The target is an FCP1 homology domain-containing protein from Pseudomonadota.

Target sequence: MHRSEIYVFLDFDGVTHPLREVEDFRCLPRIEAVLREFDECRVVITSDWRTLFSLRRLQTHFSDDIRERVIGTTPLLLPTHGADFYGLREAEARQWLAQRQAADAPWLAIDDAPGNWPTRARLLLTDFKCGFMDDDAERMRTVLRALRAGTHHEADDPSPRLAWGRPELAPGT

Starting minibinder sequence: MSEKEKEKKRKKMIKIVDKIMKKVPDDDHDVYRGLKKAKTYLIANLLDPSLLALLEILYNTVTDEEMKELVEEMIEIAKEVV

The predicted pose of the binder on its target:
């Protein structure tokens, strides 16, 4: 295989199932359908579930053909080293990439909480009420095609920063 | 503080989180997400400054006065164990 790996940082709550409903992973098959189309994708779990369950246990939610492509969990960063609560999940993902010597690798996050990912160009934001739906799958394909081709731009959002900025509630400030 | 005292305080905070979660309105997703995260940290025995930061955000997000009082109680307990 000559294609480099693309890392998919995957949340669970509000992504694989709606945030406030039964945790049945009902949306995961839709994510897996896209992963089957992009065999260079590797899944790295960012969910808080990684604090309770081993990687082996988390893999059991995935179909047999996808499980071996779920290759890790992000480290848990503690606030003693300058990671603040705002953007913490992105910092954890970037540390995972650095530990793999893949800091410049293409990656995409799938999450329902935009405060986790200051780099919005790399975030596929789900609606927490529904989880990952068909229009998210089409967006995922579009982003993955661009990442594969090396043409995915981290263009600024044309909205004013105030429309995208975090309120003064961000931790560590 | 002894590990036994920390365990007692951790369990007390879990009870408070459960009490608040029963009261969260259906459309208040930020409060619900914060409570779920706090509960996960508490179950995992993660008693570090990130727990306190999370609880302070939760306090500022909650608008119901009874819920604010309960979150404030958790913050005071967390200050003793973080």
């Amino acid at each position: 295989m000559h294609r480099s790996e693309i890392y998919v940082f995957l949340d669970f709550d509000g992504v694989t199932h709606p945030l406030r409903e039964v945790e049945d992973f009902r949306c995961l098959p839709r994510i897996e359908a896209v992963l089957r189309e992009f065999d260079e994708c590797r899944v790295v779990i960012t969910s808080d579930w990684r604090t309770l369950f081993s990687l082996r246990r988390l893999q059991t939610h995935f179909s047999d053909d996808i499980r071996e492509r779920v290759i890790g969990t992000t480290p848990l960063l503690l606030p003693t080293h300058g990671a603040d609560f705002y953007g913490l999940r992105e910092a954890e993902a970037r540390q995972w990439l650095a530990q793999r010597q893949a800091a410049d690798a293409p990656w995409l996050a799938i999450d329902d909480a935009p405060g986790n990912w200051p780099t919005r160009a790399r975030l596929l934001l789900t609606d927490f009420k529904c989880g990952f739906m068909d229009d998210d799958a089409e967006r995922m394909r579009t982003v993955l095609r661009a990442l594969r081709a090396g043409t995915h731009h981290e263009a600024d959002d044309p909205s004013p920063r105030l429309a995208w900025g975090r309120p003064e509630l961000a931790p560590g400030t | 503080m002894s590990e036994k005292e920390k365990e007692k305080k951790r369990k007390k905070m879990i009870k408070i989180v459960d009490k608040i979660m029963k009261k969260v309105p259906d459309d208040d997703h930020d409060v619900y997400r914060g409570l779920k995260k706090a509960k996960t940290y508490l179950i995992a025995n993660l008693l570090d400054p990130s727990l306190l930061a999370l609880l302070e955000i939760l306090y500022n997000t909650v608008t119901d006065e009874e819920m604010k009082e309960l979150v404030e109680e958790m913050i005071e307990i967390a200050k003793e164990v973080v």

Every structure and binding outcome here is a computed prediction, with no experimental measurement behind it.

The first mutant is D28M/K36T/T40I. In the starting binder, loop residue Asp28 only grazes the target's Arg20. On helix 2, Lys36 forms salt bridges with target Asp13 and Glu23, and Thr40 rests against target Asp48 and Leu52. With these mutations, the binder is predicted to bind less tightly, so the start remains the working design. Met28 finds no lasting partner, Thr36 hydrogen-bonds to the backbone of target Leu19, and Ile40 lies against target Trp49 and Leu52 as the whole binder shifts. Losing a positive charge between acidic residues is a plausible cost, though the other mutations may share the blame.

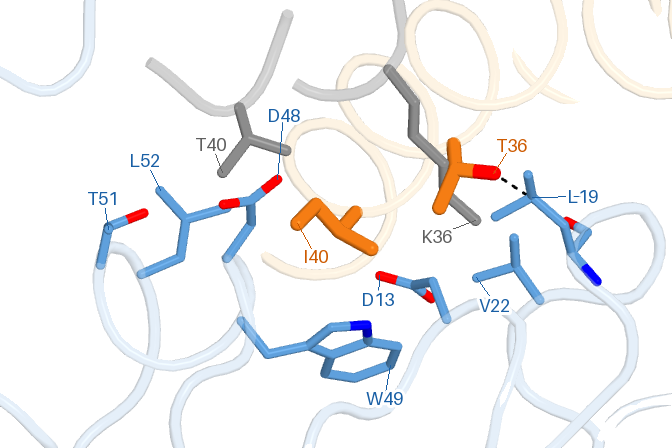
K36T and T40I near target Asp13, Leu19, Asp48, Trp49 and Leu52, with old side chains gray, new ones orange and target residues blue. These views use one predicted model apiece and draw its polar contacts as dashes; the text goes by what most predictions agree on, which may be fewer bonds.

In P25M/D26Y/Y32E, all the mutations surround the target's Arg20. The binder's Pro25 hydrogen-bonds to it through the backbone, Asp26 brushes it, and Tyr32 on helix 2 lies against both it and target Leu19. When you put these into the binder, predicted affinity falls sharply. The mutant cannot be placed reliably on the target, so there are no new contacts to read. I suspect that glutamate is a poor substitute for an aromatic ring beside leucine, and removing proline may also loosen the loop.

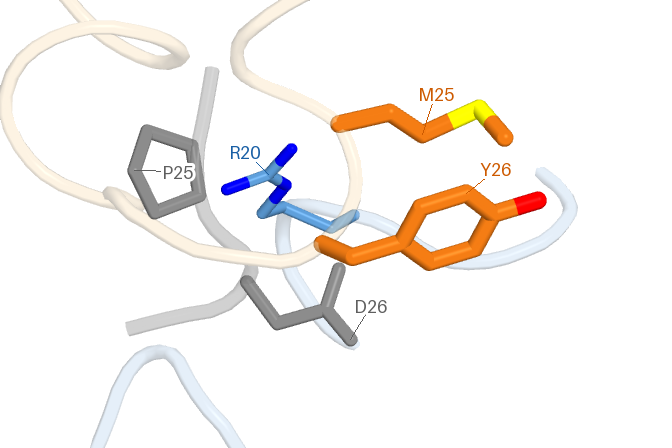
D26Y and P25M beside target Arg20, with the mutant laid onto the earlier design's pose.

K37I/T40Y/Y41L alters the middle of helix 2. The binder's Lys37 pairs with target Asp48 and leans on target Phe85, Thr40 meets target Asp48 and Leu52, and Tyr41 just reaches target Leu76. This combination greatly impairs modelled binding. No dependable binding mode emerges. The missing salt bridge or the bulk of tyrosine at position 40 could each account for that.

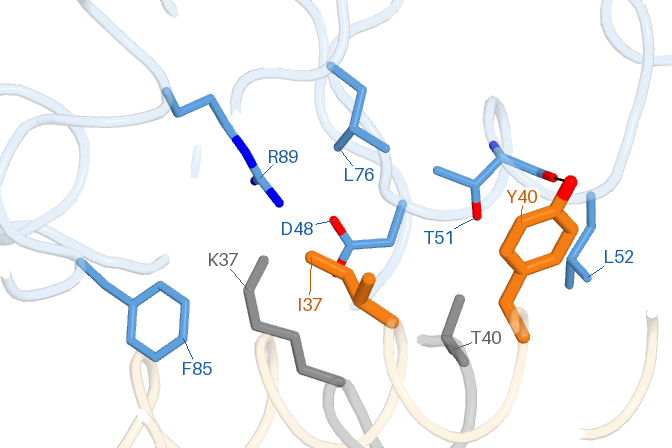
T40Y and K37I among target Asp48, Thr51, Leu52, Leu76, Phe85 and Arg89.

K37N changes that lysine alone. Besides touching the target's Asp48 and Phe85, it sits near the like charge of target Arg89. The K37N mutant shows much weaker predicted binding, and its position on the target is uncertain. Asparagine is neutral and short, so it gives up the salt bridge and probably the packing against the ring. Those contacts seem to outweigh any repulsion from Arg89.

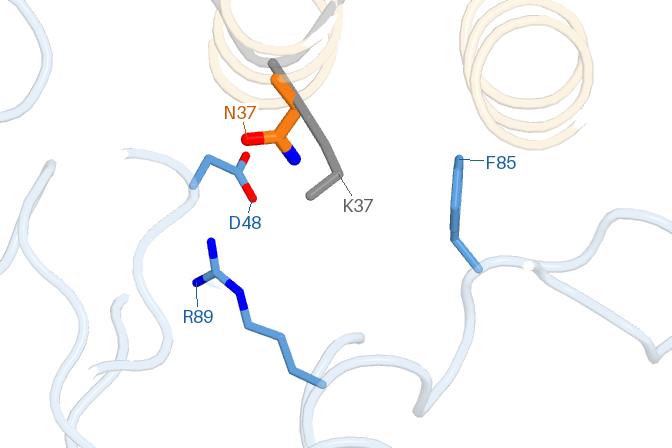
K37N with target Asp48, Phe85 and Arg89.

A44L sits toward the end of helix 2, where the binder's Ala44 sets its methyl group against target Thr51. With A44L, the binder is expected to bind far less tightly. No trustworthy complex is available to show why, but the simplest reading is that leucine needs more room than this spot offers.

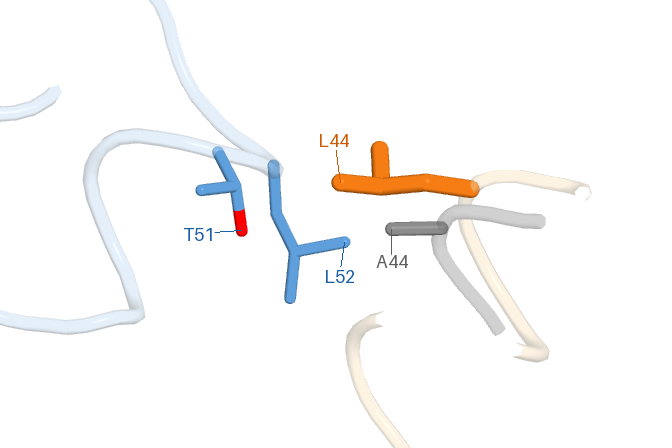
A44L next to target Thr51 and Leu52.

Y32H/R33I/I43S spans helix 2. The binder's Tyr32 covers target Leu19 and Arg20, and Ile43 touches target Leu52. Between them, Arg33 runs along target Leu19 and Ala113 and forms a salt bridge with target Asp112. When you make these mutations, computed affinity drops steeply, and the binder has no well-defined placement. A charge pair is removed along with nonpolar surface at both ends of the helix, and I cannot tell which loss matters most.

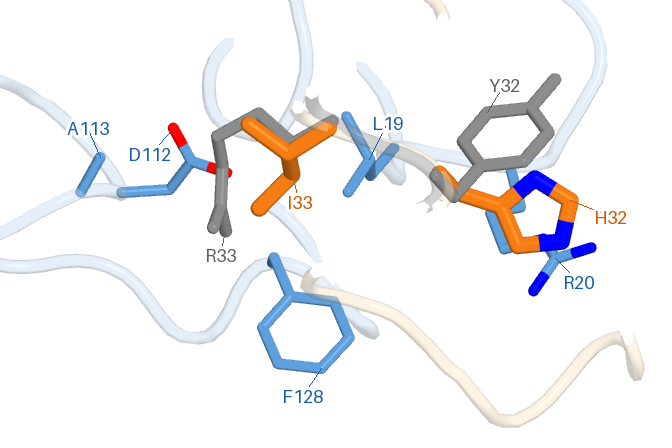
R33I and Y32H near target Leu19, Arg20, Asp112, Ala113 and Phe128, with the mutant superimposed on the earlier design's pose.

Y32E/Y41M/L46F replaces the ring that lies on target Leu19 and Arg20, along with two peripheral binder residues. Tyr41 skims target Leu76, and loop residue Leu46 skims target Thr51 and Leu76. Together the mutations severely impair predicted binding, leaving no convincing pose. Both mutants carrying Y32E have now fared badly, which casts suspicion on it, although neither tests it alone.

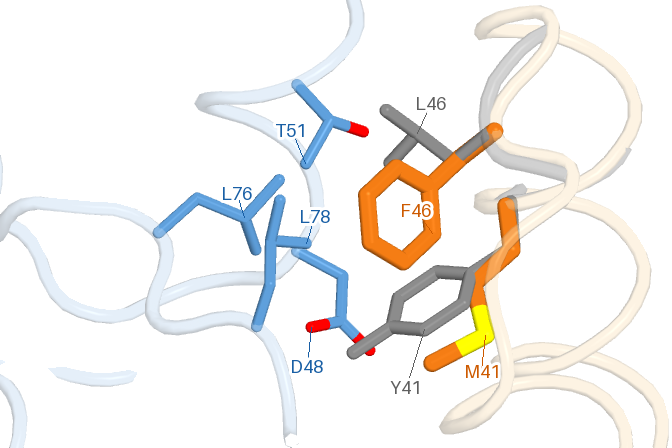
L46F and Y41M near target Asp48, Thr51, Leu76 and Leu78, with the mutant overlaid on the earlier design's pose.

H29G removes the side chain at the start of helix 2, where the binder's His29 rests on target Phe128. The H29G mutant shows greatly improved binding in the prediction and becomes the working design. Gly29 makes only glancing contact with target Leu19 and Phe128, so new contacts do not explain the gain. Perhaps histidine fits awkwardly here, and removing it lets the helix seat more comfortably.

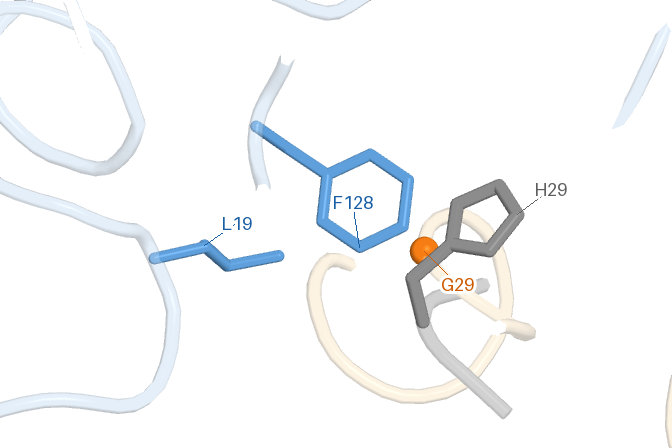
H29G beside target Leu19 and Phe128.

On this background comes D28E/Y32V/K37G. The binder's Asp28 has no consistent partner, Tyr32 still lies on target Leu19 and Arg20, and Lys37 still engages target Asp48 and Phe85. With these mutations, the binder is predicted to hold the target far less tightly, and it settles into no clear orientation. That agrees with K37N, since glycine also abolishes the salt bridge. Glycine's tendency to destabilize helices and the loss of the tyrosine ring may add to the damage.

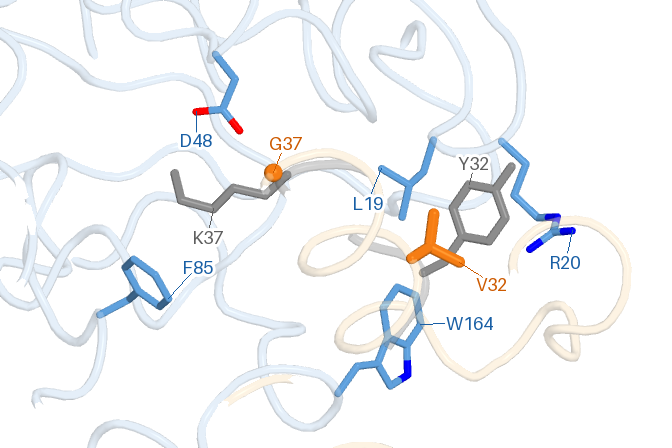
Y32V and K37G with target Leu19, Arg20, Asp48, Phe85 and Trp164.

I57V trims a carbon from the binder's Ile57, which contacts target Phe85 from helix 3. When you put I57V into the binder, predicted affinity holds about level, and the working design keeps isoleucine. Val57 still reaches Phe85 and also touches target Trp164. Either branched hydrophobic residue apparently suits this aromatic surface.

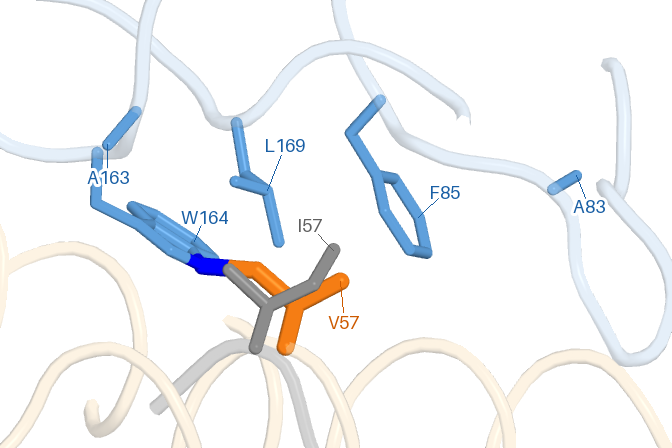
I57V among target Ala83, Phe85, Ala163, Trp164 and Leu169.

G29P/S50A/I57V involves both contact helices. The binder's Gly29 lightly touches target Leu19 and Phe128, while on helix 3 Ser50 sits against target Leu78 and Pro79, and Ile57 against target Phe85. This set improves modelled binding, and all three mutations pass into the working design. Pro29 now rests on Phe128, Ala50 keeps the serine's partners, and Val57 meets target Gly82. The binder's own Asp48 also comes against target Leu78.

Proline is often comfortable in a helix's first turn and offers a compact nonpolar ring, while alanine favors helices and may suit its greasy neighbors better than serine. Since I57V alone made little difference, these are the likelier contributors, but neither is isolated.

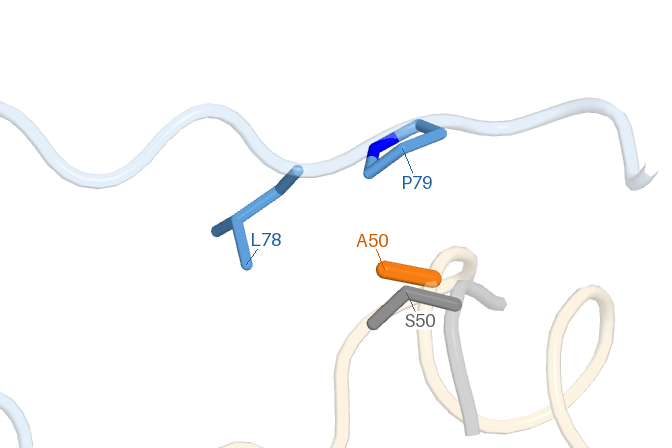
S50A against target Leu78 and Pro79.

P25Q returns to the binder loop, where the backbone of Pro25 hydrogen-bonds to target Arg20. The P25Q mutant shows essentially unchanged predicted binding and is not carried forward. Gln25 makes the same hydrogen bond. Because that contact uses the main chain, the side chain's identity probably matters little to it.

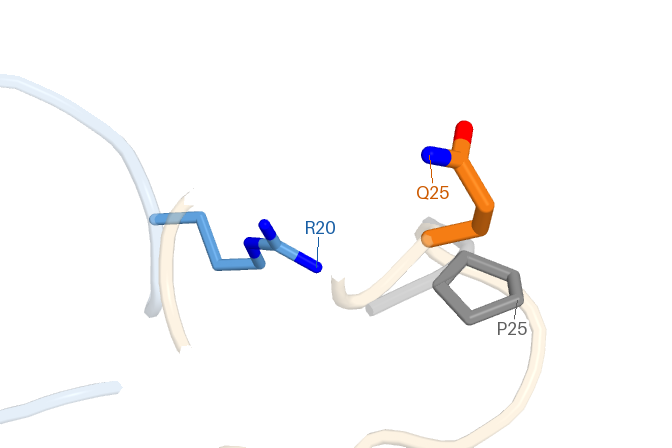
P25Q beside target Arg20.

Next door, V24Y replaces the binder's Val24, whose backbone also hydrogen-bonds to target Arg20. With V24Y, the binder is computed to bind less tightly, so valine stays. Tyr24 loses the hydrogen bond and only brushes the arginine. The large ring may move the loop out of register, a reminder that a backbone contact can still depend on how the side chain fits.

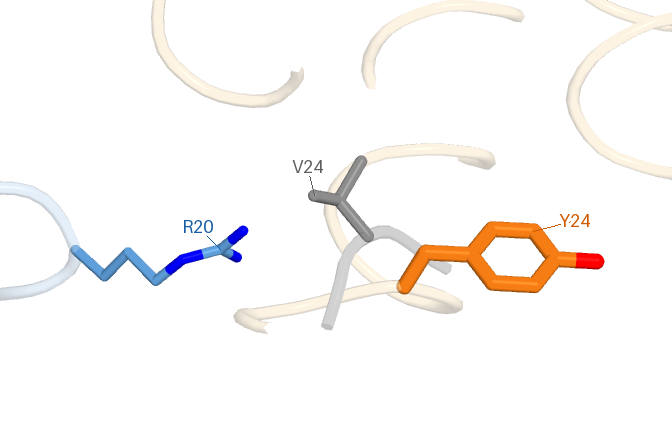
V24Y beside target Arg20.

T40S takes a methyl group from the binder's Thr40, which nestles among target Asp48, Thr51 and Leu52. When you put serine here, expected affinity stays about the same, and the working design is unchanged. Ser40 is only loosely in touch with those residues, and the binder's Lys36 loses its close packing against target Asp13. The snug fit of threonine therefore seems to contribute little.

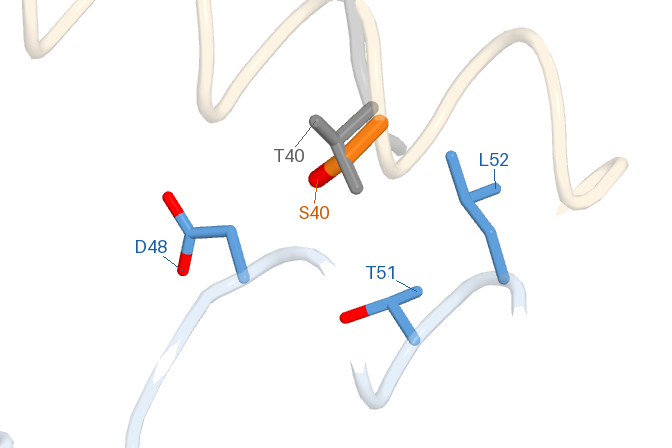
T40S with target Asp48, Thr51 and Leu52.

P25E/K37H/V57N touches the loop and helices 2 and 3. The binder's Pro25 bonds through its backbone to target Arg20, Lys37 engages target Asp48 and Phe85, and Val57 sits on target Gly82. These mutations strongly impair predicted binding. Glu25 keeps the backbone bond and Asn57 lies against Phe85, but His37 touches target Asp48 without a salt bridge and no longer reaches Phe85. The binder's Thr40 also loses its packing with target Asp48 and Thr51, as does binder Asp48 with target Leu78. Given K37N, the lost lysine is my leading suspect, though a polar residue at position 57 may also cost something.

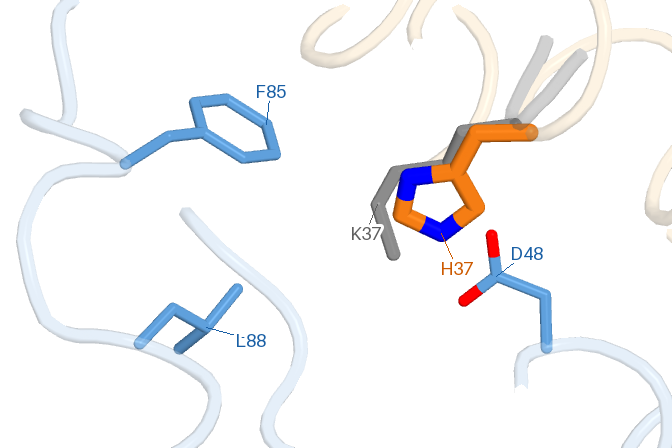
K37H near target Asp48, Phe85 and Leu88.

Y32D/R33K/A44I lies along helix 2. The binder's Tyr32 covers target Leu19 and Arg20, Arg33 holds target Asp112 by both its charge and its backbone, and Ala44 grazes target Thr51 and Leu52. This mutant shows greatly reduced binding in the model. Asp32 forms a salt bridge with Arg20, and Lys33 pairs with target Asp11 and Asp112 while approaching the like charge of target Arg89. Ile44 still makes only slight contact. The binder shifts, however, so that its Pro25 and Asp26 lose their bonds to Arg20 and its Lys36 loses the bridge to target Glu23. The new charge pairs apparently fail to repay the disturbance of the existing ones.

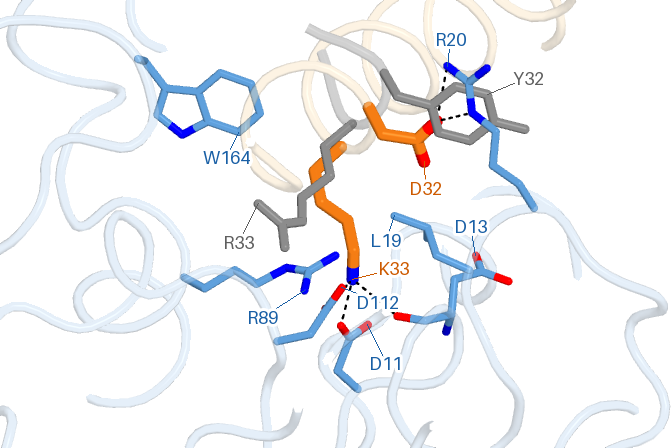
R33K and Y32D among target Asp11, Asp13, Leu19, Arg20, Arg89 and Asp112.

The best design overall carries H29P/S50A/I57V relative to the start. It is predicted to bind far better than the starting binder, and its interface is modelled with confidence.

Final sequence: MSEKEKEKKRKKMIKIVDKIMKKVPDDDPDVYRGLKKAKTYLIANLLDPALLALLEVLYNTVTDEEMKELVEEMIEIAKEVV

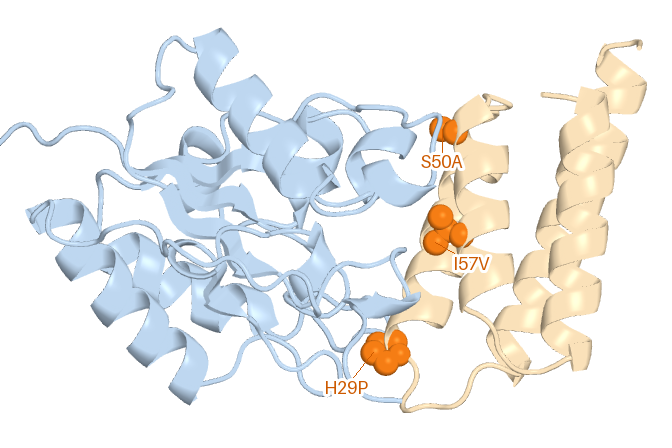
The whole final complex, with the target pale blue, the binder pale orange and the side chains that differ from the start as orange spheres.

Against this target, the predictions favor a binder whose helix 2 presents long, positively charged side chains to an acidic surface. Lys37, which joins target Asp48 and Phe85, has the clearest support. Lys36, facing target Asp13 and Glu23, and Arg33, facing target Asp112, also look worth keeping, as does the aromatic Tyr32 over target Leu19 and Arg20, although these were changed only in combinations. The preceding loop should offer the backbone of positions 24 and 25 to target Arg20, with Asp26 supplying a negative charge.

Around that center, the models prefer compact residues: glycine or proline in place of histidine at position 29 by target Phe128, alanine at 44, and threonine or serine at 40. Helix 3 contributes nonpolar packing, with Ala50, Ala53, Leu54 and Val57 along the target stretch from Leu78 to Phe85, and isoleucine also serves at 57. The predictions argue against removing the central positive charges, putting an acidic residue at 32, adding bulk at 24 or 44, and gaining new salt bridges at the price of shifting the binder off its existing contacts.